Client: This site on a viral A-type inclusion protein from the Bacteroidota/Chlorobiota group mixes greasy methionines and aromatic rings with histidines and charged side chains. How does a 63-residue minibinder satisfy both kinds of chemistry?

Target: MKYSFLALSILLLACEVKHENHKDHTGSEQNSPNKALYEEVMKVHDEVMPLHHQLAKYRDSLVLELKNPALQKDTARLNKLTLVHKDLDYAYKAMDMWMRNFDADFEKKPDAEQKEYLEKEKQTINKVSEKMKASLEAAKNRKK

Starting binder: ESERITTLYSLYFQVAQKYPGEGKLLRKLFRKIKKVEKAYKKDPEGVIKEEEELEEEQKKLLQ

Computed backbone of the complex, before any changes:
């Protein structure tokens, strides 16, 4: 039962997506420089997406830790864990927001505007990536 | 409805956790979500089947 799902998913539509991009753009040469920049942006996104689910798991664990009545007696630890939780939540929402705001129709822009858009999004996703990594590291080290 | 779109993103993030080295898969799913999201803004009732199919595709990957 579990083994058949991967084969079915692989057979559907991978070539169709590639051909749709080529068919819609008679000037594929005009998109070559921006294709590399697009790949740079998506490489960052793909690299950090595994951390997104981990951020949620640590955030949820910290919600439980912050409910402990004994913690309310330790102001320094309470403040530290509250900041770690806040940073995890911020980083989680920042990636969600980046993905929701990403303009999938950027390819319809002239080449110069595509480049400008992708360079802006590269800067934004790099900042999101840094926040995700830093908040996750703080969460993992919160007992130190 | 934004809750159905939120579900598609939530499943996507779980797929990304399970398949961290599968960049092509993750990009394909991201593009499909953006396509459904755009269609939802135009006609929320007209995309229910597309939403369900993409949800099912992601759930199969998580099994």
């Amino acid at each position: 039962m579990k083994y058949s799902f991967l084969a079915l998913s692989i057979l559907l539509l991978a070539c169709e997506v590639k051909h749709e991009n080529h068919k819609d753009h008679t000037g594929s040469e005009q998109n070559s420089p921006n294709k590399a920049l697009y790949e740079e942006v998506m490489k960052v996104h793909d690299e950090v997406m595994p951390l997104h689910h981990q951020l949620a798991k640590y955030r949820d664990s910290l919600v439980l830790e912050l409910k402990n009545p004994a913690l309310q007696k330790d102001t320094a630890r309470l403040n530290k864990l509250t900041l770690v939780h806040k940073d995890l939540d911020y980083a989680y929402k920042a990636m969600d927001m980046w993905m929701r705001n990403f303009d999938a129709d950027f390819e319809k822009k002239p080449d110069a505007e595509q480049k400008e858009y992708l360079e802006k999004e590269k800067q934004t996703i790099n900042k999101v990536s840094e926040k995700m990594k830093a908040s996750l590291e703080a969460a993992k080290n919160r007992k130190k | 409805e934004s809750e159905r779109i939120t579900t598609l993103y939530s499943l996507y993030f779980q797929v990304a956790q399970k398949y961290p080295g599968e960049g092509k898969l993750l990009r394909k799913l991201f593009r499909k979500i953006k396509k459904v999201e755009k269609a939802y803004k135009k006609d929320p009732e007209g995309v229910i089947k597309e939403e369900e199919e993409l949800e099912e595709e992601q759930k199969k990957l998580l099994q």

Consultant: Initially, its first helix lies against target Met49 and Met99, while its second contributes Phe30 and several basic residues. Every structure and binding effect here is inferred by computation, not observed.

Client: For the first round, does F13L/L61E enhance or reduce affinity?

Consultant: It reduces predicted affinity. Binder Phe13 covers target Met49, His52 and Met99; leucine loses Met99. The pose shifts, with gains and losses elsewhere. The smaller side chain may fill this patch poorly, though position 61, off the interface, changes too.

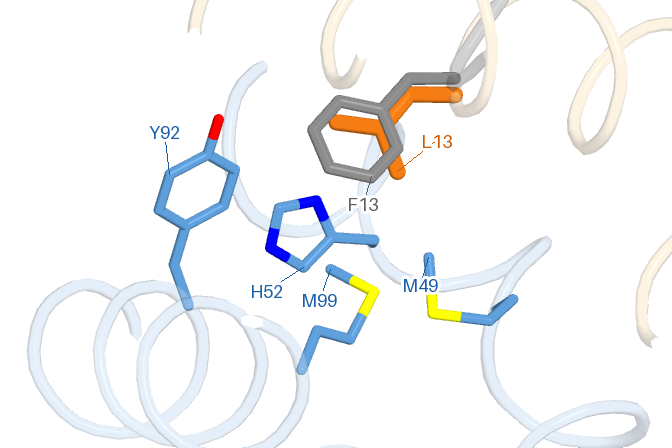
F13L near target Met49, His52, Tyr92 and Met99, with the old side chain gray, the new orange and target residues blue. Here and below, any dashes link polar atoms that lie close in one sampled model; the discussion ignores those that don't recur across predictions.

Client: Would K60M/L61S make a stronger or weaker binder?

Consultant: Neither; the prediction is comparable. Both positions lie in the binder's third helix, with no lasting target contact before or after.

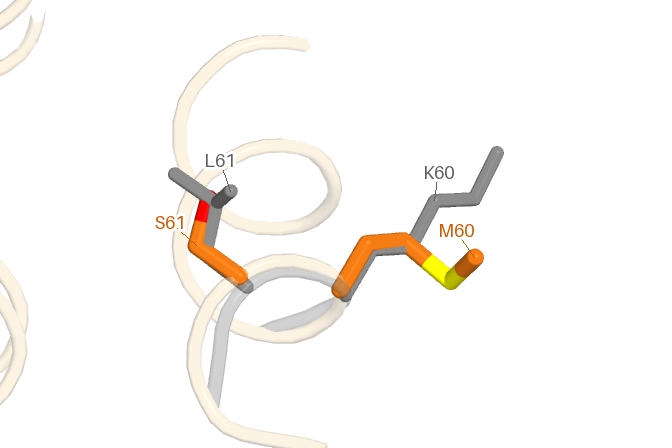
K60M/L61S, with no target residue near enough to draw.

Client: Does binding rise after Q17K/E37L?

Consultant: No, it is predicted to fall. In the first helix, Lys17 rests on target His53 as glutamine does. In the second, Leu37 loses glutamate's faint contact with target Arg100. Binder Tyr9 also leaves Met99, although other contacts form. Either replacement could be responsible.

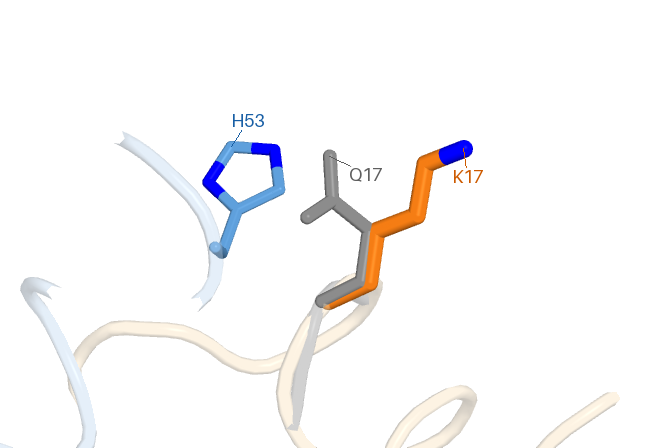
Q17K beside target His53.

Client: How does Y12R/R27N affect the bound state?

Consultant: It is greatly destabilised in the model, with no reliable pose. Binder Tyr12 originally lies against target His45 and Met99, while Arg27, in the second helix, forms salt bridges with Glu39 and Asp46. Short, neutral asparagine cannot supply those, and arginine at 12 may suit its methionine neighbour poorly.

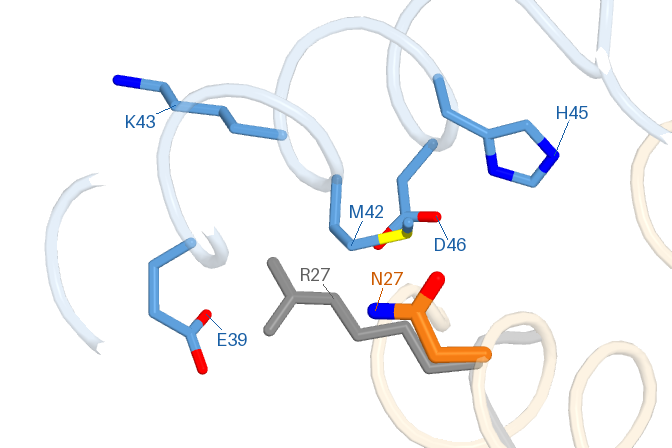
R27N overlaid on the earlier pose, near target Glu39, Met42 and Asp46.

Client: Does K24Y/K60S raise, lower or preserve binding?

Consultant: It preserves predicted binding. Neither the lysines, in the binder's second and third helices, nor their replacements consistently touch the target.

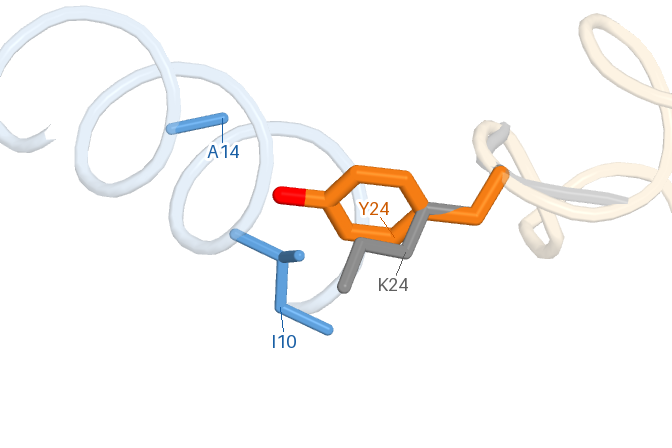
K24Y with target Ile10 and Ala14.

Client: What do you predict for complex formation with K24R/L61I?

Consultant: It should be essentially unaffected. These conservative replacements keep the charge at 24 and the greasiness at 61, and both stay off the interface.

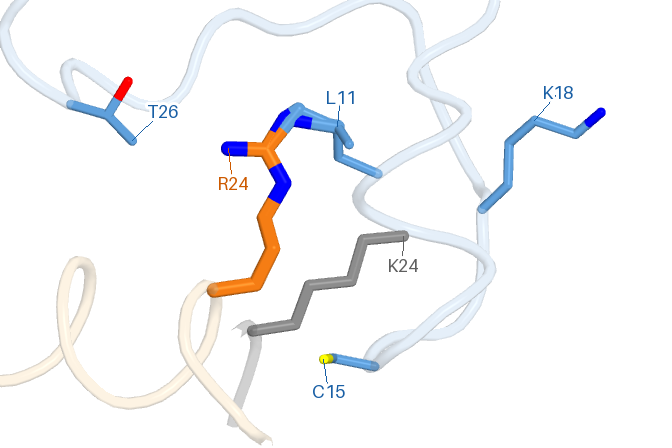
K24R with target Leu11, Cys15, Lys18 and Thr26.

Client: How would you classify F13I/E37L?

Consultant: As affinity-reducing, by prediction. Ile13 keeps target Met49, His52 and Met99, and Leu37 still grazes Arg100, so the contacts don't explain the loss. Position 13 may prefer a flat ring, or leucine may be a poor neighbour for arginine. Both rounds containing E37L fare worse, but neither isolates it.

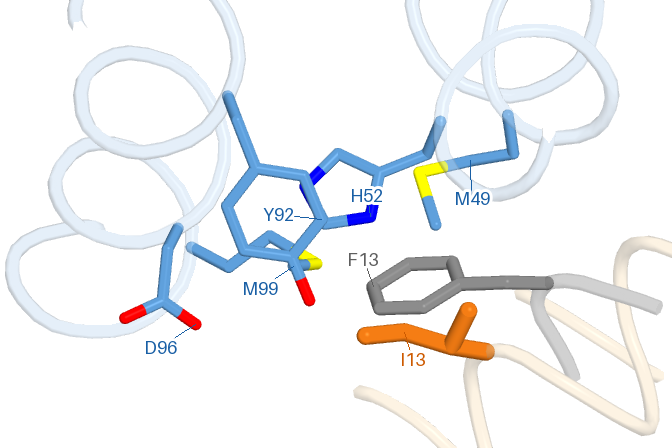
F13I among target Met49, His52, Asp96 and Met99.

Client: Would R31E/E37D bind more strongly or weakly?

Consultant: Comparably, in the model. Position 31, in the second helix, hydrogen-bonds to target Tyr38 with either charge, plausibly because a hydroxyl can both donate and accept. The shorter Asp37 no longer brushes Arg100. As the pose shifts, binder Tyr12 and Phe30 make new contacts with His45, while Lys34 leaves Ala104.

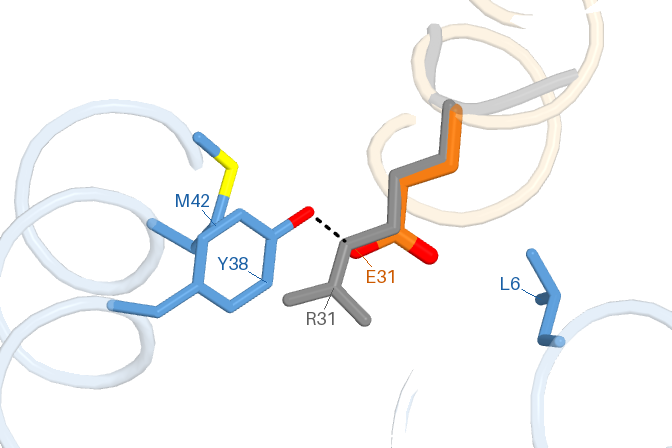
R31E near target Tyr38 and Met42.

Client: Does K38R/Q63R increase binding?

Consultant: No, predicted binding stays flat. Binder Arg38 keeps lysine's salt bridge with target Asp105. The pose moves and the nearness to like-charged target Lys108 disappears, without evident benefit. Position 63, at the binder's tail, remains uninvolved.

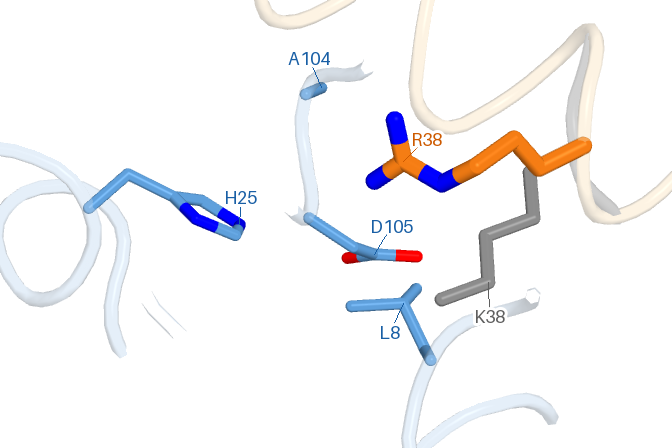
K38R near target Ala104 and Asp105.

Client: What does A16M/K28W do to the bound state?

Consultant: It is predicted to destabilise it. Binder Ala16 touches only target Met49; methionine adds His52 and Met99, and Trp28 reaches target Leu13, where lysine has no partner. But the pose shifts, and binder Tyr9, Tyr12 and Phe13 lose Met99, His45 and Met49 respectively. The added bulk may displace existing packing.

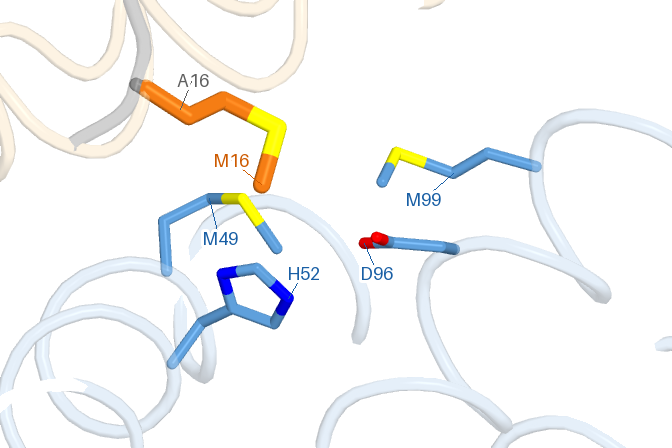
A16M among target Met49, His52, Asp96 and Met99.

Client: Is binding raised, lowered or preserved by R27F/K38R?

Consultant: It is sharply lowered in the prediction, leaving no trustworthy pose. K38R is tolerated in an earlier round, so suspicion falls on binder Phe27. A ring might cover target Met42 as arginine does, but cannot pair with Glu39 and Asp46.

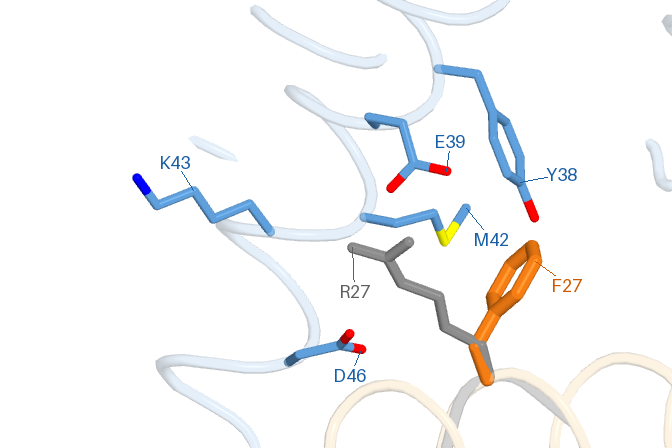
R27F overlaid on the earlier pose, near target Glu39, Met42 and Asp46.

Client: And complex formation with R27Y/Q63M?

Consultant: It is predicted to be strongly disfavoured, again without a dependable pose. Binder Gln63 has no target partner to lose, and tyrosine's hydroxyl apparently cannot substitute for the charge of Arg27. All three variants lacking that arginine fare similarly.

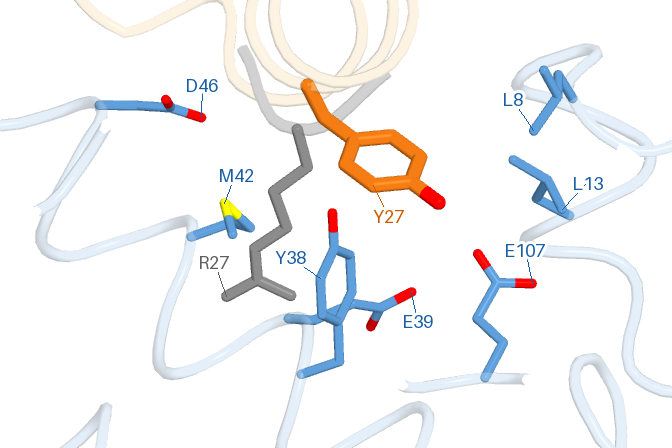
R27Y near target Glu39, Met42 and Asp46.

Client: Is K60A affinity-enhancing, affinity-reducing or neutral?

Consultant: Neutral, by prediction. Neither lysine nor alanine engages the target from this third-helix position. The starting design remains the current lead.

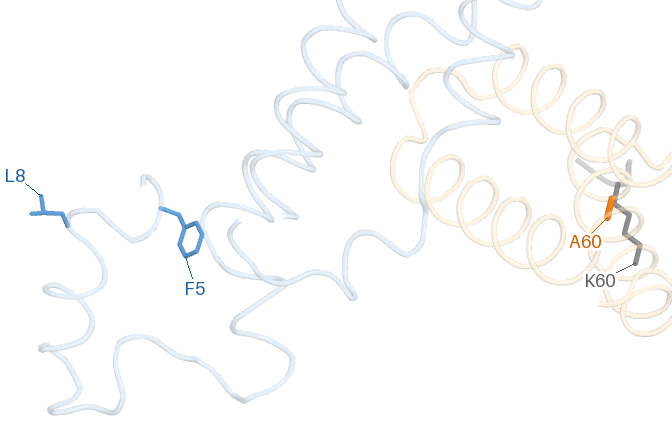
K60A with target Phe5 and Leu8.

Client: Would P20A/E37Q give a stronger or weaker binder?

Consultant: A much stronger one, in the model, and it becomes the current lead. In the binder's loop, Ala20 sits against target Pro50 as proline does. Gln37 turns a glancing contact into a hydrogen bond with the Arg100 backbone; its amide can donate to a carbonyl, unlike glutamate, aspartate or leucine. Binder Phe30 gains His45, and Tyr12 trades packing there for a hydrogen bond. Glutamine's bond is a plausible cause, but alanine may also relax the loop, so the credit stays open.

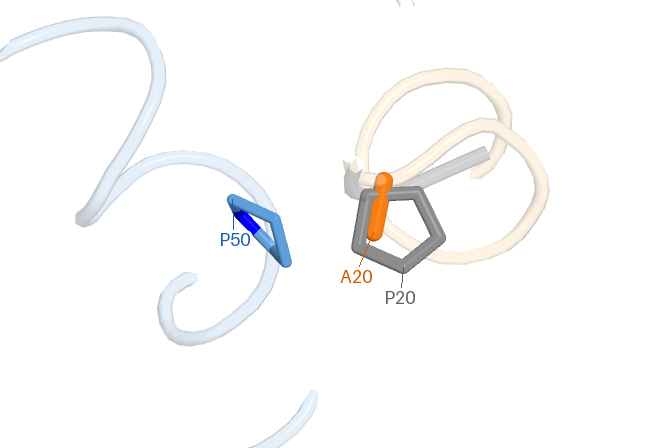
P20A beside target Pro50.

Client: Does binding rise when Y12L is added?

Consultant: Yes, predicted binding rises, and this becomes the current lead. Binder Tyr12 hydrogen-bonds to target His45 and touches Met49 and Met99; leucine keeps only Met49. The gain belongs to this replacement alone, yet the contacts don't account for it. Perhaps a compact, helix-friendly hydrophobic side chain fits more comfortably.

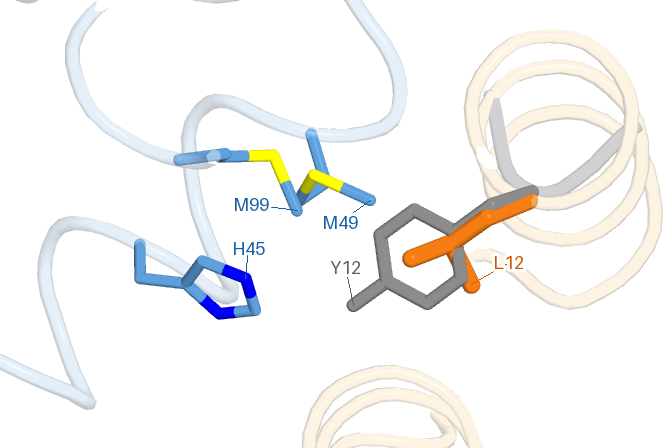
Y12L near target His45, Met49 and Met99.

Client: How does T6D/F13Y affect the bound state?

Consultant: It is stabilised in the model, and both replacements are kept. In the first helix, Thr6 only skims target Arg100, whereas Asp6 forms a salt bridge with it. Tyr13 retains phenylalanine's packing on Met49, His52 and Met99, gives up Met95, and both touches and hydrogen-bonds to Asp96. Each replacement supplies a partner for a target charge, so either or both may help.

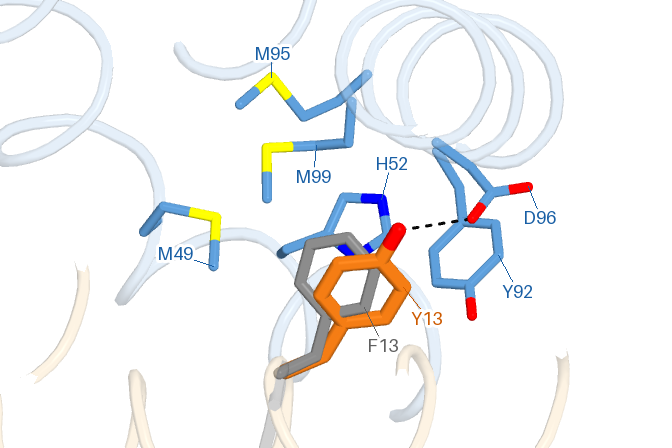
F13Y among target Met49, His52, Met95, Asp96 and Met99.

Client: Which design is best overall?

Consultant: The one carrying T6D/Y12L/F13Y/P20A/E37Q. It is predicted to bind far better than the start, with a confidently modelled interface.

Final binder: ESERIDTLYSLLYQVAQKYAGEGKLLRKLFRKIKKVQKAYKKDPEGVIKEEEELEEEQKKLLQ

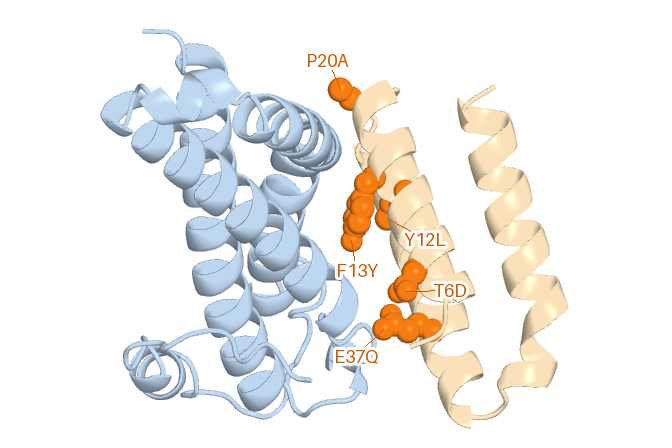
The final complex, with the target pale blue, the binder pale orange and side chains that differ from the start as orange spheres.

Client: So what does this target want?

Consultant: The predictions favour a hydrophobic centre with matched polar partners around it. Binder Tyr9, Leu12, Tyr13, Ala16 and Phe30 cover the patch built on target Met42, Met49 and Met99. Position 13 seems to want a ring, ideally with a hydroxyl for Asp96, position 12 a compact hydrophobe, and position 16 something small.

At the edges, the predictions favour binder Arg27 against target Glu39 and Asp46, and a positive residue at 38 against Asp105. The best design also places Asp6 by the Arg100 side chain, Gln37 by its backbone and Ala20 on Pro50. Binder Lys34, never varied, bonds to the backbone of target Met99, Arg100 and Phe102.

Above all, the predictions argue against removing the charge at 27. Aliphatic residues at 13, leucine at 37 and added bulk at 16 and 28 also look unfavourable, though each comes paired with another replacement. Changes at 24, 60, 61 and 63 offer no predicted gain.